Student: The target is a hydrolase from Bacillota: MNLYISDLHFGHKAVIDFEHRPFSGIDEMDAVLIQLWNSRVTKNDQVYILGDFAFHNKKPYSWYLKQLRGQKHLVIGNHDKKLLKDAEAMSYFVSVDNYLEVTDCQSRIILSHYPIAEWNNFHHGSYLIYGHIHNRTDEAYQYMKQFDRALNAGACINNYTPSSLNELVRNNQIFKKNN

The starting antibody Fv, with each chain numbered sequentially, is: VH: DVQLQESGPSLVKPSQTLSLTCSVTGDSDTKFAWSWIRKFPGNRLEYMGYVNIRGSTNYNPSLKSRISITRDTSKNQYYLDLNSVTTEDTATYYCANNGFDYWGQGTLVTVSA VL: DIVLTQSPATLSVTPGNSVSLSCRASQSVYLMLHWYQQKSHESPRLLIKYASSRESGIPSRFSGSGSGTDFTLSINSVETEDFGMYFCQQQRVGLITFGGGTKLEIK

Folding the sequences together gives this model.
């Protein structure tokens, strides 16, 4: 099964404030993120991380990656520069790209860390799954809100859990209705 | 340890703006997002919104046209403004952190003519 | 909106007996459900995170269970200090709502 999540921000104290994450600190956040991932993800699942895996983390990237189930794919985000230089950590990824296209239950899926205004096969019912903007409701969000097939995979709006295409659709509908 | 205390007027007239302050003392790490929650007569709790350290906010859609939450990090203070109040805004108002593990003592605000 | 319905509204119990408090969500909230206690003239106190994870310092007689739409807070051998209001709260997709509460009172 294909599962998607972006902007986990393992180890990042400030993101707890920025996004109003329901954690008392880094240790609780990291433990709960791992628990929720492993409660959803099985060994054979394909998990697409749409960037910003960890930031300002004091623990090695491999410490997180070895605990996370499933076949992991990285779509590179703006905070992944140090991760890309860590050879041990990079060995945990099946694929690493700045941009990726996949098929999910007969649907074409475009994977990007950034929201983009139009994507491949836009007029043929393809989905965009993106990250980067987290739970912000500024101008970029207001533009992306118009498109039912543009799905924000940010952890903060997807229950901090890797999510299927259908779960992303539902979570985005709920977020849009209230923002 | 962190301590939160709400302050402001206990009585506000209809159509006025309800203005409250949350003062944070103890641990001086001002990097937590802070929320406002209110409890109506009859024990119903309503989440109102938050402000983060960068001044970004998120509000309950039911209040979005009337609410403003701001902060002054130099004073470790957080402010709630609720415009155009009615008697239905009578409640005990709390500030709390993002994990909801720290709450203020609460302040009762009565809206009446 | 995701509505949380708590039942019963009031629960009378003799200290030493065990009770269960129900919280039902109008839509699945997965594990994003938390429990609070509020005693008279006090602020809410966080008891349980993520349906079943007891907060530090909370007595082991408190436990939580459930997922999706049906959640339970259990109190084994209720003590006199346990009387007060109990609220559930959900945080699916960053949306925060509270249940209507259950009053736990001495029989």
């Amino acid at each position: 099964m294909n599962l998607y999540i972006s902007d986990l921000h393992f180890g990042h104290k400030a993101v707890i404030d920025f996004e109003h994450r329901p954690f008392s600190g880094i240790d609780e956040m990291d433990a709960v993120l791992i628990q929720l991932w492993n409660s959803r993800v099985t060994k054979n699942d394909q998990v697409y991380i749409l960037g910003d895996f960890a930031f300002h983390n004091k623990k090695p990237y491999s410490w997180y990656l070895k605990q996370l189930r499933g076949q992991k794919h990285l779509v590179i985000g703006n905070h992944d520069k140090k991760l890309l230089k860590d050879a041990e950590a990079m060995s945990y990824f099946v694929s690493v790209d700045n941009y990726l296209e996949v098929t999910d239950c007969q649907s074409r899926i475009i994977l990007s860390h950034y929201p983009i205004a139009e994507w491949n096969n836009f007029h043929h019912g393809s989905y965009l799954i993106y990250g980067h903007i987290h739970n912000r409701t500024d101008e970029a969000y207001q533009y992306m809100k118009q498109f039912d097939r543009a799905l924000n995979a940010g952890a903060c709006i997807n229950n901090y859990t890797p999510s299927s295409l259908n779960e992303l659709v539902r979570n985005n509908q709920i977020f849009k209705k209230n923002n | 340890d962190v301590q939160l205390q709400e302050s402001g007027p206990s009585l506000v007239k209809p159509s006025q703006t309800l203005s409250l302050t949350c003062s944070v003392t103890g641990d001086s790490d001002t990097k937590f997002a802070w929320s406002w929650i209110r409890k109506f007569p009859g024990n119903r709790l309503e989440y109102m919104g938050y402000v983060n350290i960068r001044g970004s906010t998120n509000y309950n859609p039911s209040l979005k046209s009337r609410i403003s939450i701001t902060r002054d990090t130099s004073k470790n203070q957080y402010y709630l403004d609720l415009n155009s109040v009615t008697t239905e805004d009578t409640a005990t108002y709390y500030c709390a952190n993002n994990g909801f593990d720290y709450w203020g003592q609460g302040t009762l605000v009565t809206v009446s003519a | 909106d995701i509505v949380l319905t708590q039942s019963p509204a009031t629960l009378s119990v003799t200290p030493g007996n065990s009770v269960s408090l129900s919280c039902r969500a109008s839509q699945s909230v997965y594990l994003m459900l938390h429990w609070y206690q509020q005693k008279s003239h006090e602020s809410p106190r966080l008891l349980i995170k993520y349906a079943s994870s007891r907060e530090s310092g909370i007595p082991s007689r408190f436990s939580g269970s459930g997922s999706g739409t049906d959640f339970t807070l259990s109190i084994n051998s209720v003590e006199t200090e346990d009387f007060g209001m109990y609220f559930c709260q959900q945080q699916r997709v960053g949306l925060i709502t509270f249940g209507g509460g259950t009053k736990l009172e001495i029989k």

Tutor: All structures here are computed, and each effect on binding is a prediction from how the modelled interface scores, not a measurement.

Student: What does heavy-chain Asn97Asp with light-chain Leu95Pro do?

Tutor: It scores far below the starting sequence, with no reliable binding arrangement. Leu95 normally rests against target Asn178, while Asn97 only grazes target His20. Proline may distort the loop, or the new charge may fit poorly.

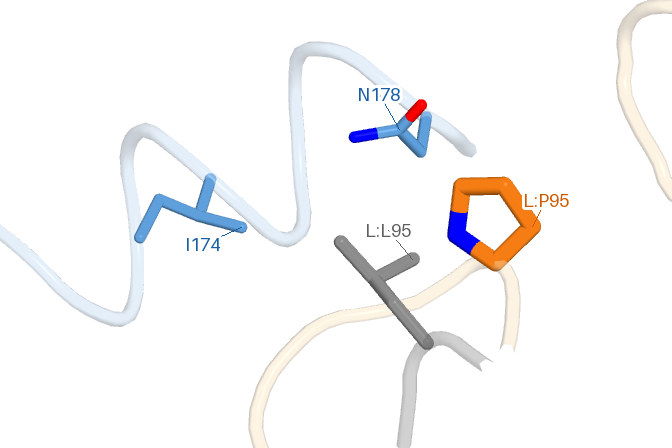
Light-chain Leu95Pro, laid onto the parent's pose near target Ile174 and Asn178, with the old side chain gray, the new orange and target residues blue. The close-ups each come from a single predicted structure, whose polar contacts are dashed; the text counts only contacts that most of the models share.

Student: And heavy-chain Arg54Lys with light-chain Tyr50Val?

Tutor: That scores about level, so the parent sequence stays. Lysine keeps arginine's charge and its contact with target Phe18. Valine still meets target Val32, trades Phe23 for Leu36 and loses tyrosine's hydrogen bond to the Pro22 backbone. Light-chain Lys49 picks up that bond, perhaps compensating.

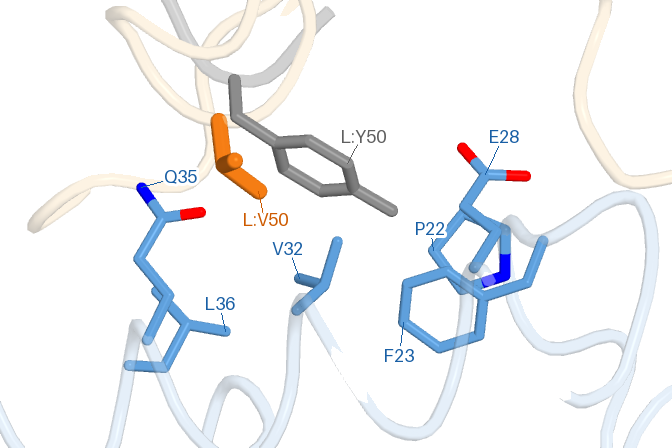
Light-chain Tyr50Val beside target Pro22, Phe23, Val32 and Leu36.

Student: What about heavy-chain Asn52Glu with light-chain Arg92Leu?

Tutor: The pair falls far below the parent sequence, and its placement is uncertain. Asn52 lies against target Asp17 and bonds to the Phe18 backbone, so glutamate could bring two negative charges together. Leucine removes Arg92's like-charge pairing with target Arg170, but cannot make its hydrogen bond to Asn171.

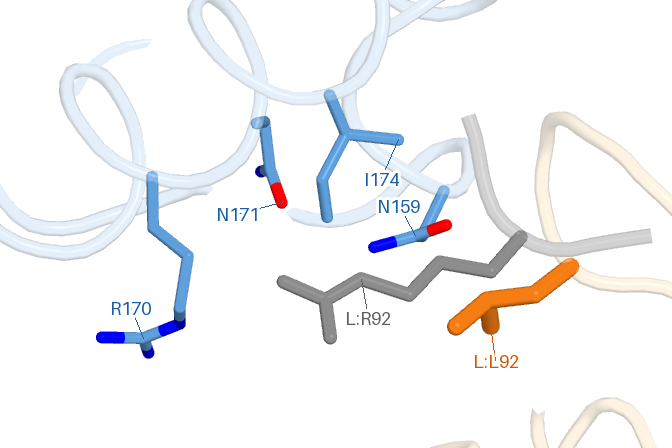
Light-chain Arg92Leu near target Arg170, Asn171 and Ile174.

Student: How does light-chain Met32Leu/Gly94Ala fare?

Tutor: It scores far below, without a settled position on the target. Met32 fits against target Asn159 and Tyr160, where branched leucine may sit less well. Gly94 hardly reaches target Cys156, but its loop may need glycine's backbone freedom.

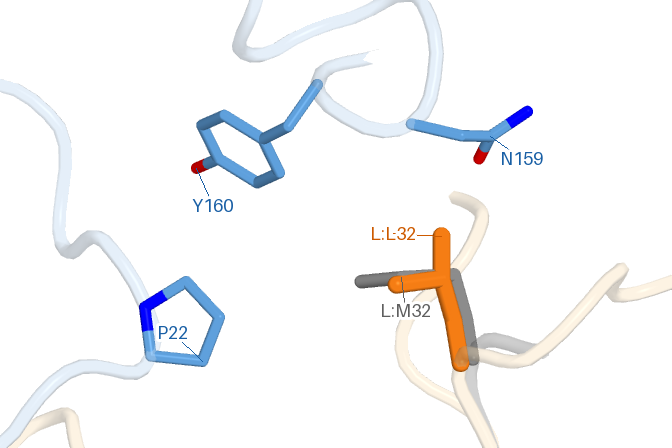
Light-chain Met32Leu, laid onto the parent's pose near target Asn159 and Tyr160.

Student: And light-chain Val93Ser/Ile96Gln?

Tutor: This design lands far below the parent sequence, with no dependable docking. Val93 nestles among target Ile157, Asn171 and Ile174, and its backbone bonds to Asn159. Small, polar serine probably fills that partly hydrophobic patch poorly, though replacing Ile96, which just brushes target His20, may also matter.

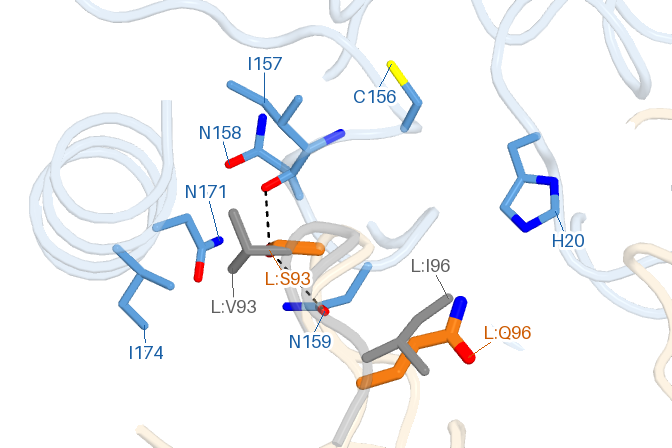
Light-chain Val93Ser/Ile96Gln near target His20, Ile157, Asn171 and Ile174.

Student: What happens with heavy-chain Arg54Glu alone?

Tutor: It scores far below and cannot be placed reliably. Arg54 lies against target Phe18, as lysine does in the earlier design. A positive charge suits an aromatic ring flanked in sequence by acidic Asp17 and Glu19, so charge reversal is the likely problem.

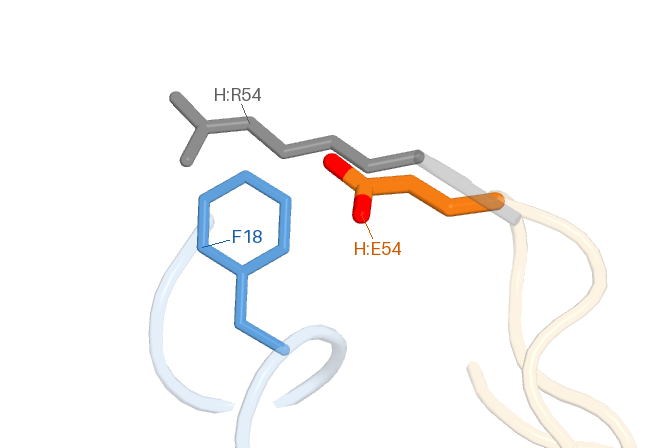
Heavy-chain Arg54Glu beside target Phe18.

Student: What about heavy-chain Ala33Ser/Asn98Thr/Phe100Leu with light-chain Gly94Met?

Tutor: Together they score far below the parent sequence, leaving the complex ill defined. Asn98 hydrogen-bonds to the backbone of target Ile16 and Arg21, which threonine may not reach. But Ala33 also contacts target Asp17 and His20, and Phe100 and Gly94 may shape their loops, so the cause stays open.

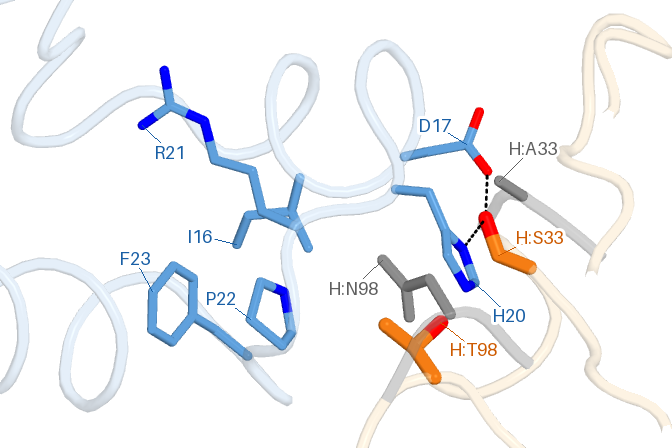
Heavy-chain Ala33Ser/Asn98Thr near target Ile16, Asp17, His20 and Arg21.

Student: And heavy-chain Phe32Thr with light-chain Gly94Lys?

Tutor: The score is far below, with no trustworthy arrangement. Phe32 only skims target Asp17 and Ser24, and Gly94 is similarly peripheral, so contacts don't explain it. All three designs replacing Gly94 fare badly, though none changes it alone.

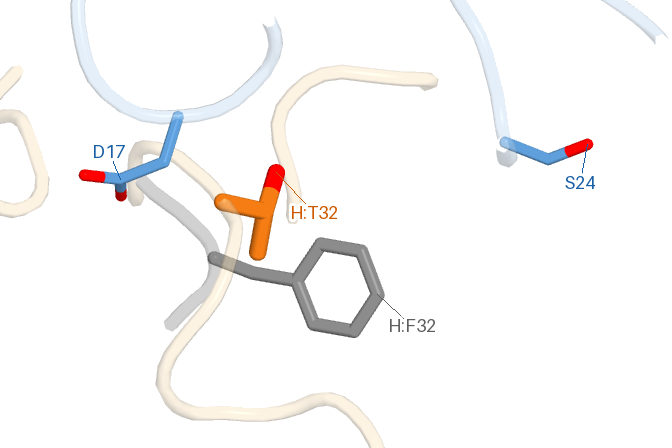
Heavy-chain Phe32Thr, laid onto the parent's pose near target Asp17 and Ser24.

Student: What does heavy-chain Gly99Ala do?

Tutor: It scores above the parent sequence and takes its place. Glycine grazes target Pro22, while alanine lightly meets Phe23 and Ser24 too. Heavy-chain Asn98 switches a backbone hydrogen bond from target Ile16 to Phe23, and light-chain Arg92 no longer crowds target Arg170. The added methyl may settle the loop.

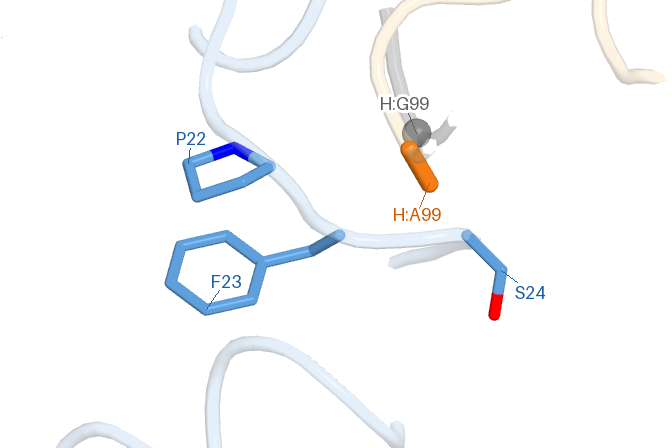
Heavy-chain Gly99Ala beside target Pro22, Phe23 and Ser24.

Student: How about light-chain Tyr30Thr/Arg92His?

Tutor: This pair scores above and becomes the parent sequence. Tyr30 and Arg92 both lean on target Asn159, whereas threonine and histidine both hydrogen-bond to it. His92 keeps the bond to target Asn171 but gives up contact with Ile174, and light-chain Val93 gains target Phe175. Compact polar groups seem to suit Asn159's amide, though neither change is isolated.

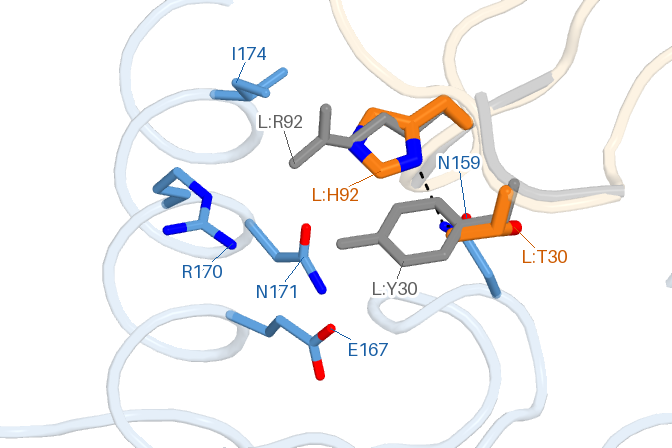
Light-chain Tyr30Thr/Arg92His near target Asn159, Asn171 and Ile174.

Student: And heavy-chain Ala33Ser with light-chain Gln91Glu?

Tutor: It scores below the parent sequence, so it is set aside. Serine adds a hydrogen bond to target His20, but alanine's backbone bond to Asp17 goes. Glu91 rests on target Pro22 as glutamine does. Light-chain Thr30 and Met32 both lose contacts with target Asn159, which may contribute.

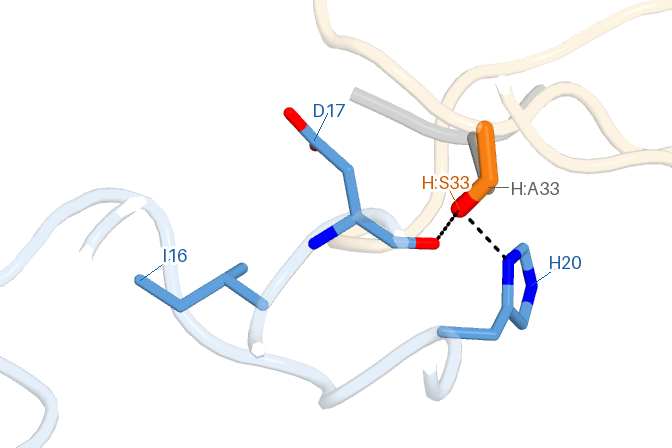
Heavy-chain Ala33Ser near target Asp17 and His20.

Student: What about heavy-chain Phe32Gly/Ala33Ser/Ile53Ser with light-chain Gln91Glu?

Tutor: That scores above the parent sequence, and all four changes carry forward. Ser33 and Glu91 make the same contacts as in the previous design, so the difference lies in Gly32, Ser53 or both. Glycine gives up phenylalanine's contacts with target Ile16 and Ser24. Ser53 drops isoleucine's packing against target Asp17 and Phe18, but keeps the backbone bond to Asp17 and adds another from its hydroxyl, plausibly a better partner for a carboxylate. Light-chain Thr30 again loses its bond to target Asn159, so that bond seems dispensable.

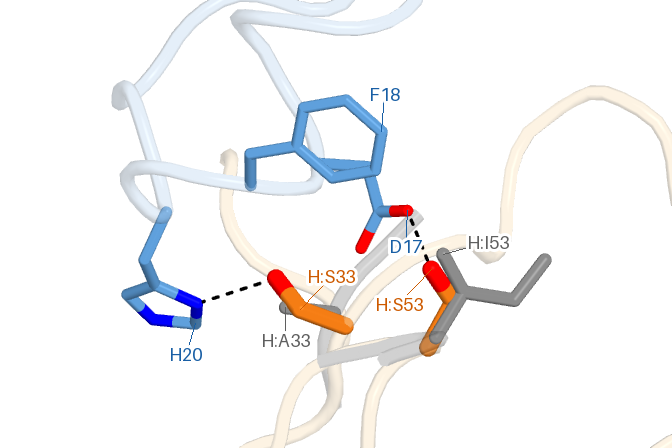
Heavy-chain Ala33Ser/Ile53Ser near target Asp17, Phe18 and His20.

Student: What does heavy-chain Asn98Asp do?

Tutor: It drops far below the parent sequence, with no convincing fit. Asn98 lies against target His20 and bonds to the backbone of Arg21 and Phe23. Aspartate is similar in shape but charged and unable to donate a hydrogen bond, so the neutral amide appears to matter.

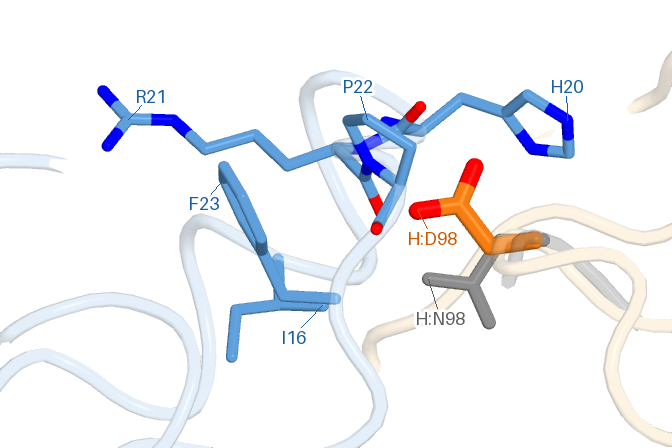
Heavy-chain Asn98Asp, laid onto the parent's pose near target His20, Arg21 and Phe23.

Student: And heavy-chain Ser33Asn/Ser35Tyr?

Tutor: This scores far below. Both serines hydrogen-bond to target His20, and Asn33 still does, but Tyr35 makes no lasting target contact. Heavy-chain Asn98 also loses His20, and Asn52 and Asn58 lose their bonds to target Phe18 and Asn179. The added bulk may be disturbing a tight site.

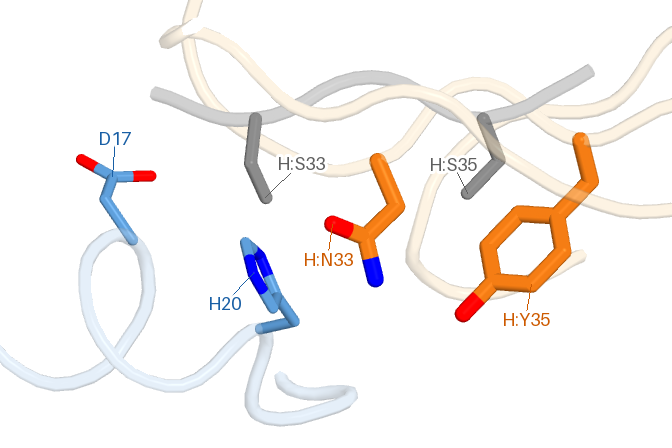
Heavy-chain Ser33Asn/Ser35Tyr near target Asp17 and His20.

Student: What about heavy-chain Tyr50Leu/Asn58Leu/Ala99Glu with light-chain Ser53Tyr?

Tutor: The design scores far below the parent sequence, and its docking is unresolved. It removes the Tyr50 ring from target His20 and Asn58's hydrogen-bonding group from target Asn179, and puts a charge where Ala99 meets target Phe23. Light-chain Ser53, at the edge of target Gln35, also grows much larger. Any of these could be responsible.

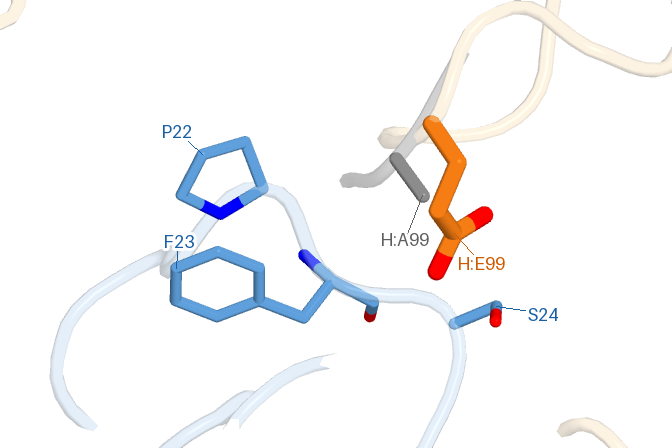
Heavy-chain Ala99Glu near target Pro22, Phe23 and Ser24.

Student: And light-chain Tyr50Leu alone?

Tutor: It scores about even with the parent sequence, which stays. Tyrosine covers target Phe23 and Val32, while leucine keeps only Val32. Alongside the earlier valine, this suggests that a hydrophobic side chain is enough here.

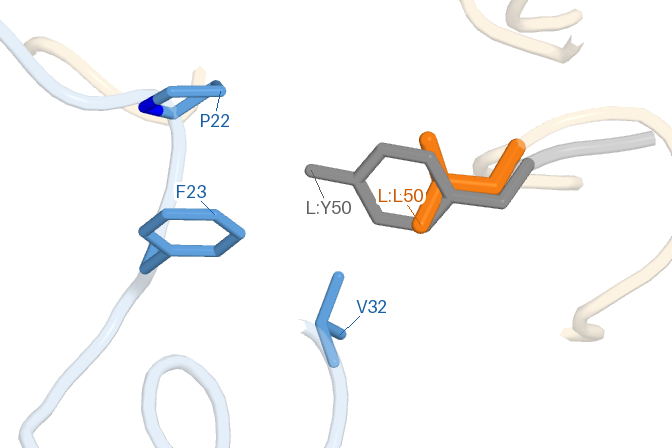
Light-chain Tyr50Leu beside target Phe23 and Val32.

Student: How does heavy-chain Ser33Asn/Asn98Leu fare?

Tutor: It scores far below the parent sequence. Asn33 keeps a hydrogen bond to target His20 and adds bonds to Asp17. Leu98 touches target Ile16 and His20 but loses the bonds to the Arg21 and Phe23 backbone, and heavy-chain Ala99 loses Phe23. That fits a need for Asn98, although Asn33 also appears only in designs that fare badly.

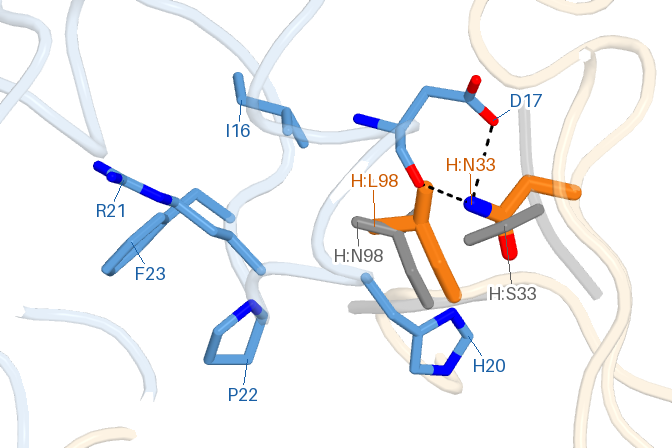
Heavy-chain Ser33Asn/Asn98Leu near target Asp17, His20, Arg21 and Phe23.

Student: Which design is best overall?

Tutor: The one with heavy-chain Phe32Gly/Ala33Ser/Ile53Ser/Gly99Ala and light-chain Tyr30Thr/Gln91Glu/Arg92His. It scores far above the start, with a confidently predicted interface: VH: DVQLQESGPSLVKPSQTLSLTCSVTGDSDTKGSWSWIRKFPGNRLEYMGYVNSRGSTNYNPSLKSRISITRDTSKNQYYLDLNSVTTEDTATYYCANNAFDYWGQGTLVTVSA VL: DIVLTQSPATLSVTPGNSVSLSCRASQSVTLMLHWYQQKSHESPRLLIKYASSRESGIPSRFSGSGSGTDFTLSINSVETEDFGMYFCQQEHVGLITFGGGTKLEIK

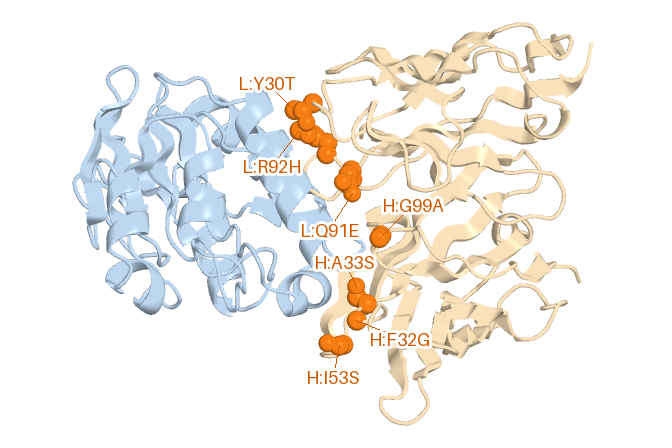
The whole final complex, with the target pale blue, the binder pale orange and side chains that differ from the start as orange spheres.

Student: So what does this target want from a binder?

Tutor: The predictions favor compact, neutral hydrogen-bonding side chains along the target's stretch from Asp17 to Phe23. On the heavy chain, that means serines at 33 and 35 for His20, Asn52 and Ser53 around Asp17, and Asn98 against the target backbone. Heavy-chain Tyr50 covers target His20, Ala99 meets Phe23, and a long positive side chain at 54 suits Phe18.

On the light chain, they favor a hydrophobic residue at 50 for target Val32, and Met32 and polar His92 at target Asn159. Val93 and Leu95 supply nonpolar contact around target Ile174, Phe175 and Asn178, while Lys49 pairs with target Glu28.

The clearest things to avoid are negative charges at heavy-chain 54 and 98. Bulk at heavy-chain 33 and 35 and replacements of light-chain Val93, Gly94 or Leu95 also look unfavorable, though that evidence comes only from combined changes.